The binder covers a surface of an Actinomycetes ATP-binding protein where several loops meet a helical face, bringing charged side chains together with aromatic and aliphatic ones. The starting design is a helical minibinder of 82 residues. All structures are computed, and each change in binding reflects how a prediction model rates the variant's interface, with nothing measured.

Target sequence: MARILITGMSGAGKSTLLEELRRRGHLTVDTDYDGWKLLDARWDELRMSDLLASHHDVVVSGTVENQGRFYDRFEHVVLLSAPVEVLIERVGTRTSNPYGRSAEQQAEIRKYLVEIEPLLRQGAGVELDGRRSPSELASAVEALM

Starting binder sequence: MRRFRYSYQDLEDFLRENQHRVDAGARDDEEFKRRVREFVRDLRAAYRETGDEAPLYALFLVRAFLEEGGFTEEEIDALFAQ

A model of the two together, with the target as the first chain:
Amino acid sequence: MARILITGMSGAGKSTLLEELRRRGHLTVDTDYDGWKLLDARWDELRMSDLLASHHDVVVSGTVENQGRFYDRFEHVVLLSAPVEVLIERVGTRTSNPYGRSAEQQAEIRKYLVEIEPLLRQGAGVELDGRRSPSELASAVEALM
Amino acid sequence: MRRFRYSYQDLEDFLRENQHRVDAGARDDEEFKRRVREFVRDLRAAYRETGDEAPLYALFLVRAFLEEGGFTEEEIDALFAQ
């Protein structure tokens, strides 16, 4: 039993991994939905604290600027990473948001990915390769439980 | 202030224009704190308007910049709180 945070850049595969874990019967929270993020791009601190106090086995996914405040409340913080070219390709081919399709936009995203992923890595105790299949990744997360 | 059309250049400009303040020990620099509050407000407005991850990533980098300048987590949270 463990409280696990899955964090990573856009395009790393957090939502797909979380859905596979949900299909396997795990309690999961995707903080991109259901009001977990305040309008100012931060987690709802009271709601997150209540969730983590109430459940000893839960997998939370998300990437927010204040997430570091919660790291000591998870048994594992997992970085889901991929080479920058893979992240760019996935962001550039998604249908939900056109941002990332032009060469100029991709150049900006490269700078963000290079600068942000090391910061996420500093806070993570486990790193998983987002190129692995959702099934393999879900099994790796289960091994932490 | 920008009209909610944030770009990476805006982040680069902010960091470059304020690097000397961070290097000089910016925790007591009220002009710097004012500039931080204003830029964070602009980034949050851009995020609210578009839902794009770019302003969110910029907020990560502003936080890291303040940490390099010696600000504590509590001080940064206060600046980011509006």

Binder helix 3 lies across the site, reaching target loop residues M9, S10 and T63 to E65, as well as Y112, E115, I116 and L119 on the helical face. The other binder helices add contacts around it. Each mutant is made from, and compared with, the reference, meaning the best design so far.

The first mutant carries Y8->Q in binder helix 1, where the tyrosine rests against target E108, K111 and Y112 and hydrogen-bonds to E115. The replacement is expected to reduce affinity. Glutamine keeps the first three neighbours and makes a backbone hydrogen bond to E108, but loses the bond to E115, which suggests that reaching this glutamate is useful.

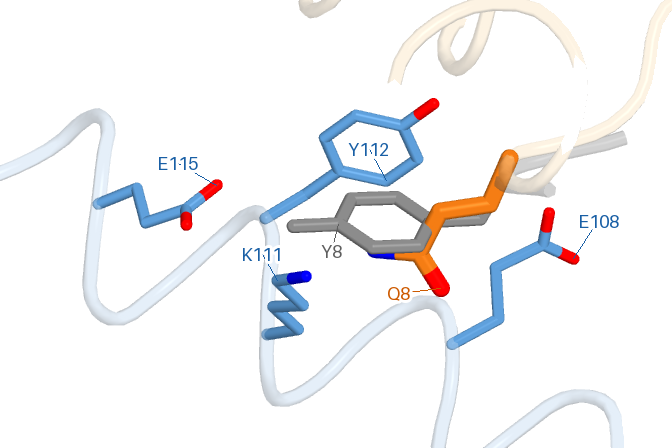
Y8->Q is shown with the old side chain in gray, the new one in orange, and target E108, K111, Y112 and E115 in blue. Dashes in these pictures mark polar contacts in a single prediction; the text follows the consensus of the predictions, so the two can differ.

The next mutant combines D52->E, A64->I and E73->N. Binder loop residue D52 hydrogen-bonds to target N97, A64 in helix 3 touches target L119, and E73 in helix 4 grazes target R69. The predicted effect is negative. E52 trades the N97 bond for contact with target Y99, while I64 stays against L119 and N73 settles against R69. The lost bond may matter, but the replacements cannot be judged separately.

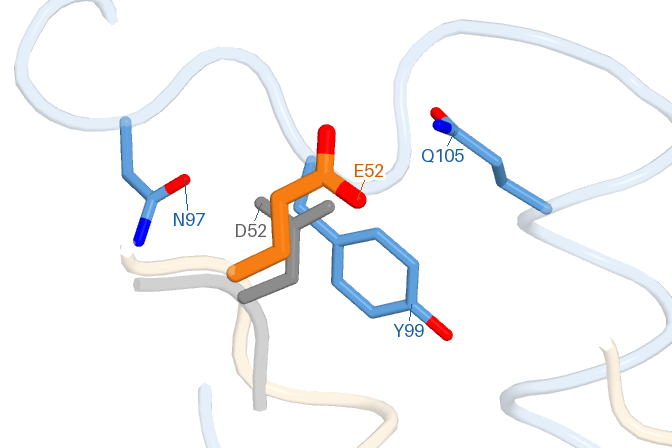
D52->E is shown beside target N97, Y99 and Q105.

In helix 3, L59->R replaces a leucine that lies against target E65. Predicted affinity is essentially unchanged, and the replacement is not kept. Arginine retains that contact and gains a salt bridge and a hydrogen bond with target D40, but approaches the positive charge of target R42. Binder R44 also loses its salt bridge to E65, so gains and losses may cancel.

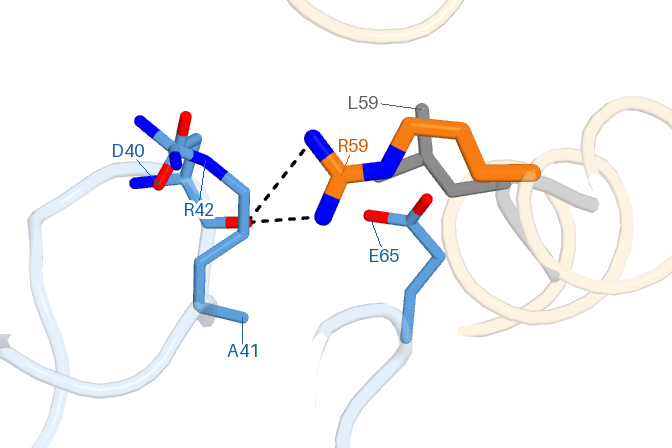
L59->R is shown among target D40, A41, R42 and E65.

Another mutant brings together Y57->F, L61->M and E73->D. In helix 3, Y57 nestles against target M9, Y112 and I116 and hydrogen-bonds to the backbone of S10, while L61 meets target Y112, E115 and I116. Binder E73 only brushes target R69. The combination is expected to reduce affinity sharply. Phenylalanine keeps the ring contacts but has no hydroxyl for S10, M61 leaves Y112, and D73 touches R69. Binder Y8 also loses its bond to E115. The missing hydrogen bonds are a plausible cause, though neither is isolated here.

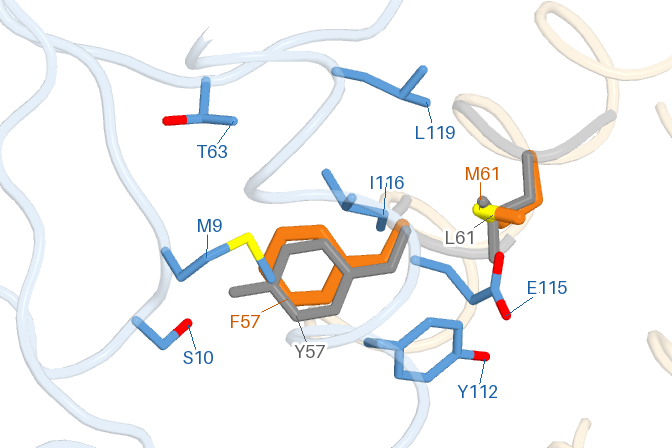
Y57->F and L61->M are shown with target M9, S10, Y112, E115 and I116.

R44->K, L61->H and D77->E span three binder helices. R44 in helix 2 forms salt bridges with target D40 and E65 beside R42, L61 sits on the target's helical face, and D77 in helix 4 pairs with target R69. Together they have a negative predicted effect. Lysine preserves both bridges, whereas E77 shifts its pairing to R42, and H61 gives up target Y112, E115 and I116 for L119. Poorer hydrophobic packing at position 61 may contribute, as may a lost bridge between binder E53 and target R94.

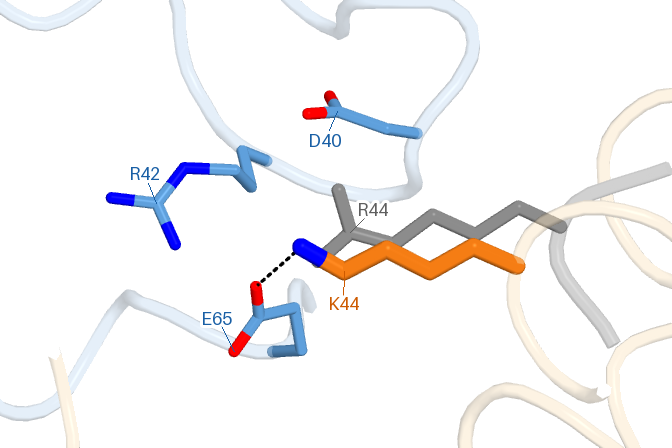
R44->K is shown near target D40, R42 and E65.

Y57->I alone replaces the tyrosine that links the target's S10 backbone with M9, Y112 and I116. This mutant is expected to reduce affinity. Isoleucine still touches the three hydrophobic residues but cannot bond to S10. Binder E53 picks up a bond to that backbone while losing its bridge to target R94. Hydrophobic contact alone appears insufficient to stand in for this tyrosine.

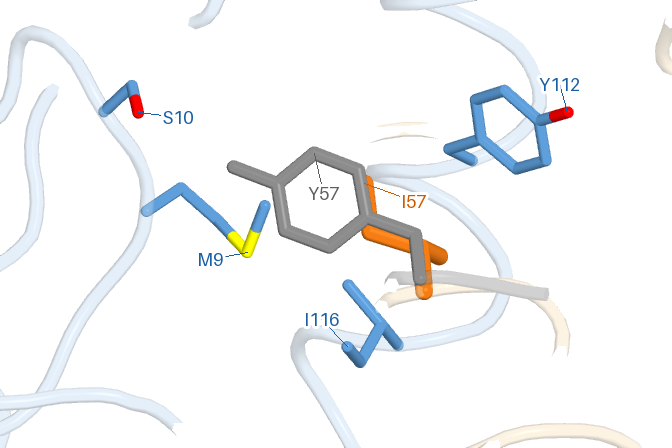
Y57->I is shown with target M9, S10, Y112 and I116.

In helix 4, F80->A removes a ring that leans on target E65. The predicted effect is neutral, and the reference keeps its phenylalanine. Alanine makes no lasting contact with the target, so the ring probably contributes little.

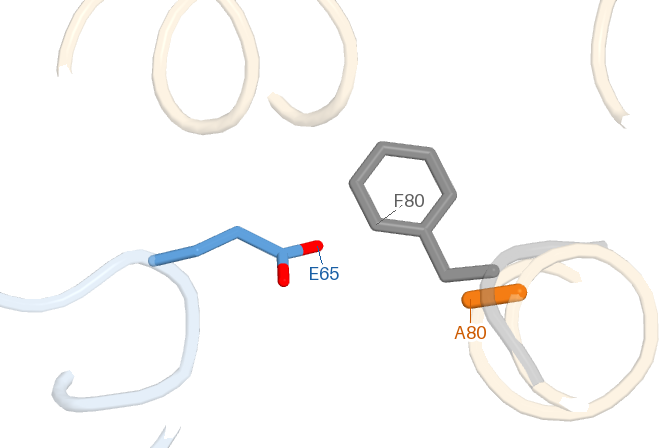
F80->A is shown next to target E65.

Y6->I, Y47->F and L59->D come as a set. Binder loop residue Y6 touches and hydrogen-bonds to target Y112, Y47 in helix 2 bonds to target K37 and touches A41, and L59 adjoins target E65. The predicted effect is strongly negative. The mutant cannot be placed reliably on the target, so its contacts are unknown. Removing two hydroxyls and putting a carboxylate near E65 could each be unfavourable.

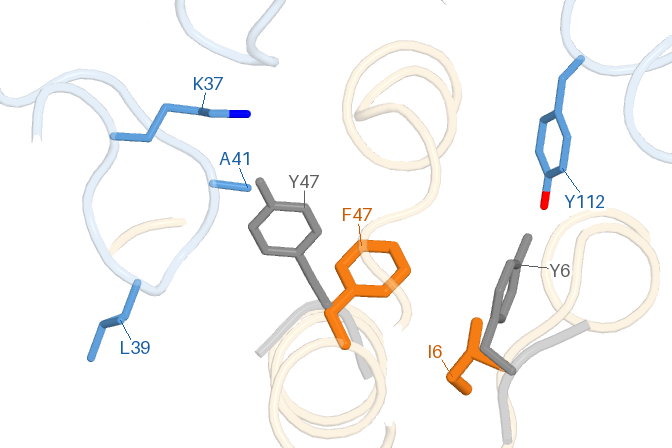
Y47->F and Y6->I are laid onto the earlier design's pose, beside target K37, L39, A41 and Y112.

A further mutant carries Y8->D, L56->Y and F60->Y. Binder Y8 reaches target E115, while in helix 3, L56 touches target V64 and F60 lies among target T63, V64, E65, I116 and L120. These replacements are expected to reduce affinity greatly. Again the modelled arrangement is too uncertain to assign contacts. Aspartate might repel target E108 and E115, and the two new tyrosines might crowd the loop around V64.

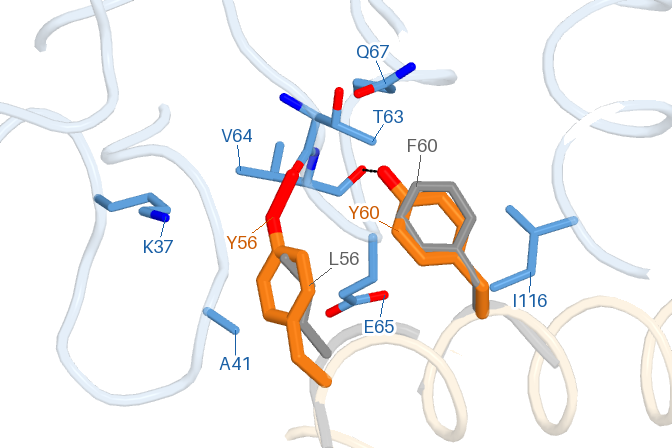
F60->Y and L56->Y are shown with target residues including T63, V64, E65 and I116.

Y8->R, Y57->H and R63->A alter three hydrogen-bonding side chains. Binder Y8 bonds to target E115 and Y57 to target S10, while R63 in helix 3 holds target E65 through a salt bridge and a bond to its backbone. A large negative effect is predicted. R8 forms a salt bridge with E115, but H57 keeps only its packing and A63 has no stable partner. The lost links to S10 and E65 seem the likelier causes.

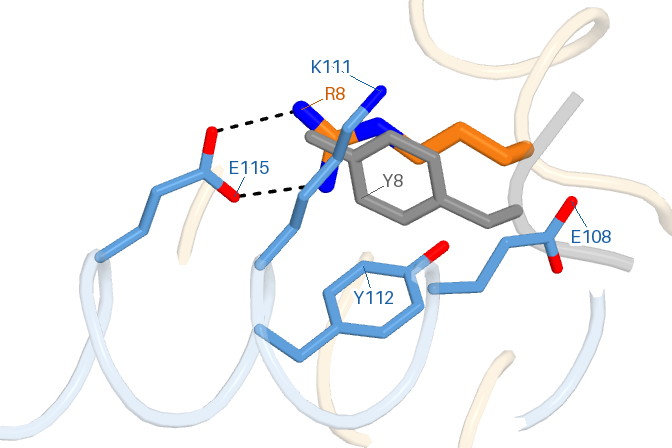
Y8->R is shown against target E108, K111, Y112 and E115.

F60->I changes the middle of helix 3, where the ring spans target T63 to E65, I116 and L120. The replacement is expected to enhance affinity, and this mutant becomes the reference. Isoleucine touches just V64 and E65, so the contacts alone do not explain the gain. A smaller side chain may let the helix seat more comfortably.

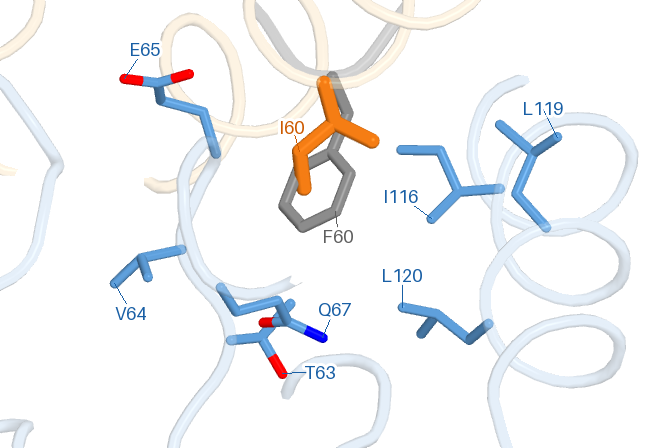
F60->I is shown between target T63, V64 and E65 on one side and I116, L119 and L120 on the other.

With I60 in place, the next mutant adds R48->H, L56->F and F80->I. In the reference, R48 in helix 2 contacts target L39, L56 fits against target A41, V64 and E65, and F80 also meets E65. The set is expected to reduce affinity substantially. H48 scarcely reaches L39, F56 exchanges E65 for target T63, and I80 keeps its contact. Binder Y47 and Y57 lose their bonds to target K37 and the S10 backbone, respectively, perhaps because the bulkier F56 displaces the binder.

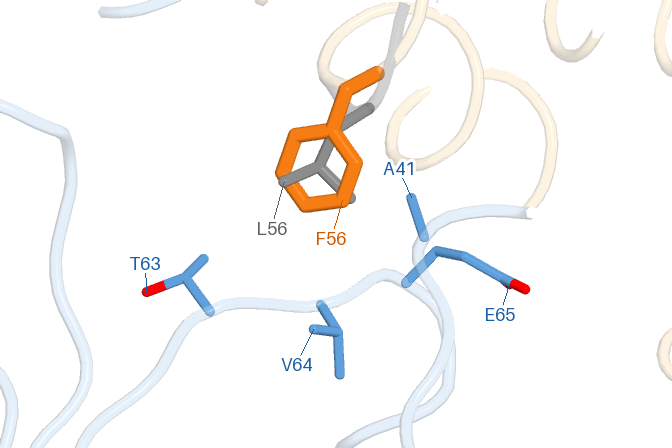
L56->F is shown with target A41, T63, V64 and E65.

E74->D shortens a helix 4 side chain that has no regular partner on the target. Predicted affinity stays about level, and the reference is retained. Both D74 and neighbouring binder E73 now form salt bridges with target R69. Such pairs may add little where water can compete for the charges.

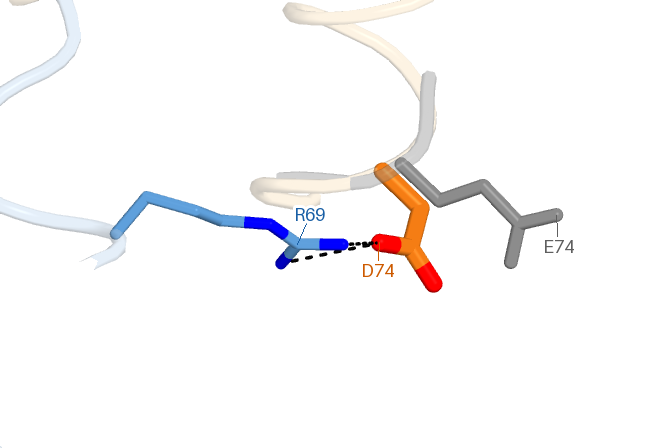
E74->D is shown near target R69.

Y57->S removes the ring that lies against target M9, Y112 and I116 and presents a hydroxyl to S10. Its predicted effect is negative. Serine touches only Y112 and makes no bond to S10. A hydroxyl apparently helps here only on a side chain long enough to deliver it.

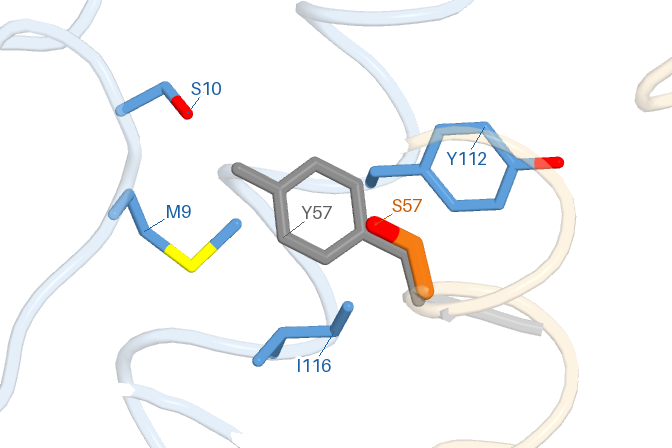
Y57->S is shown among target M9, S10, Y112 and I116.

Y6->P, A54->L and L59->M are introduced together. Binder Y6 bonds to target Y112, A54 near the start of helix 3 touches target Y99 and Y112, and L59 contacts target E65. No appreciable change in affinity is expected, and none is carried forward. L54 extends to target E108 and I109, while P6 loses contact and M59 only skims the surface. Added packing may offset the losses, or these positions may simply be tolerant.

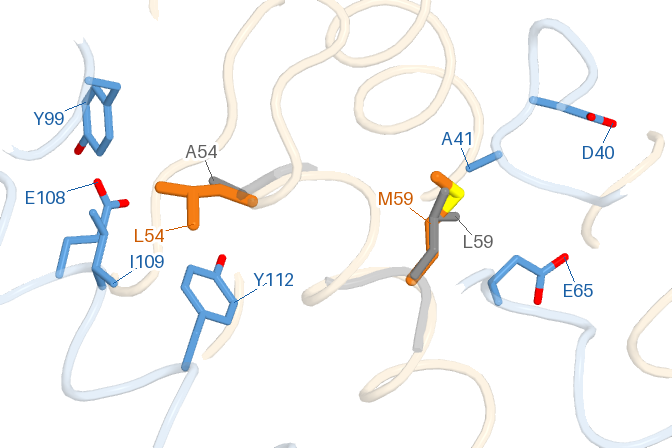
A54->L and L59->M are shown with target D40, E65, Y99, E108, I109 and Y112.

Another combination is Y8->R, D52->E and A54->G. In the reference, Y8 lies along target E108, K111 and Y112 and bonds to E115, D52 touches target Y99, and A54 meets both Y99 and Y112. The predicted effect is positive, making this mutant the reference. R8 keeps those three neighbours and forms a salt bridge with E115. Although it nears the like charge of K111, that lysine gains a bridge with binder E12. E52 stays on Y99, and G54 makes only faint contact. The new charge pairs may explain the gain, but Y8->R is never tested alone and also appears in an earlier mutant with much lower predicted affinity.

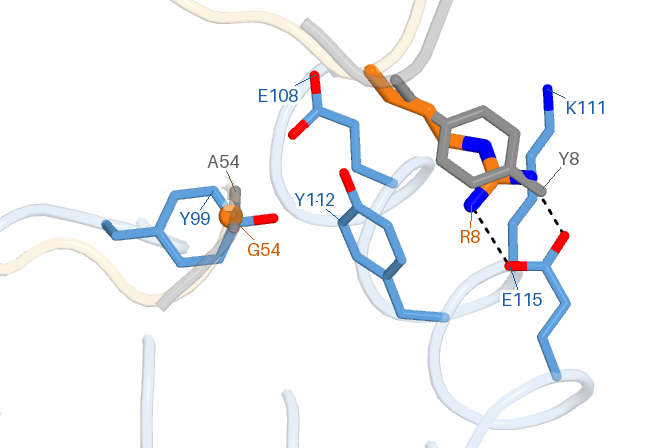
Y8->R and A54->G are shown with target Y99, E108, K111, Y112 and E115.

The best design overall therefore carries Y8->R, D52->E, A54->G and F60->I. Its interface is modelled with confidence, and the replacements together are expected to enhance affinity greatly over the starting design.

Final binder sequence: MRRFRYSRQDLEDFLRENQHRVDAGARDDEEFKRRVREFVRDLRAAYRETGEEGPLYALILVRAFLEEGGFTEEEIDALFAQ

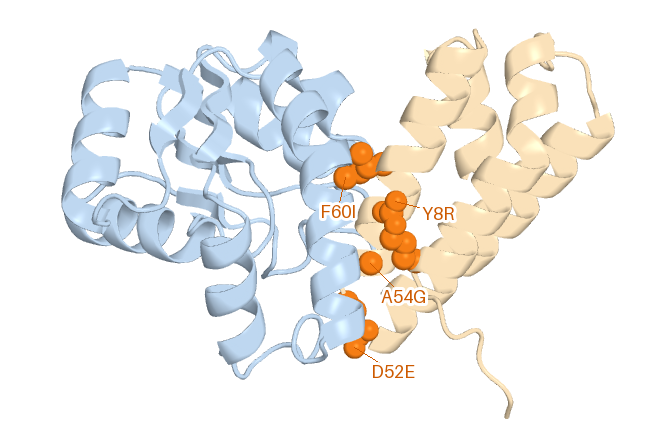
The final complex shows the target in pale blue and the binder in pale orange, with side chains that differ from the start as orange spheres.

Against this target, the predictions favor an interface carried by binder helix 3. Position 57 is best served by tyrosine, which packs against target M9, Y112 and I116 while bonding to S10. Isoleucine is preferred to phenylalanine at 60. Leucines at 56 and 61 and an arginine at 63 paired with target E65 appear worth keeping, although that evidence comes from combined replacements. Outside this helix, the predictions favor a long side chain at 8 that can bond to target E115 and, more tentatively, a tyrosine at 47 that reaches target K37.

Extra salt bridges to target D40 or R69 bring no predicted benefit, and the ring at binder position 80 seems dispensable. The changes to avoid are losing the tyrosine at 57 and, with less certainty, placing aromatic bulk at 56 or acidic residues at 8 and 59, which face the target's glutamates.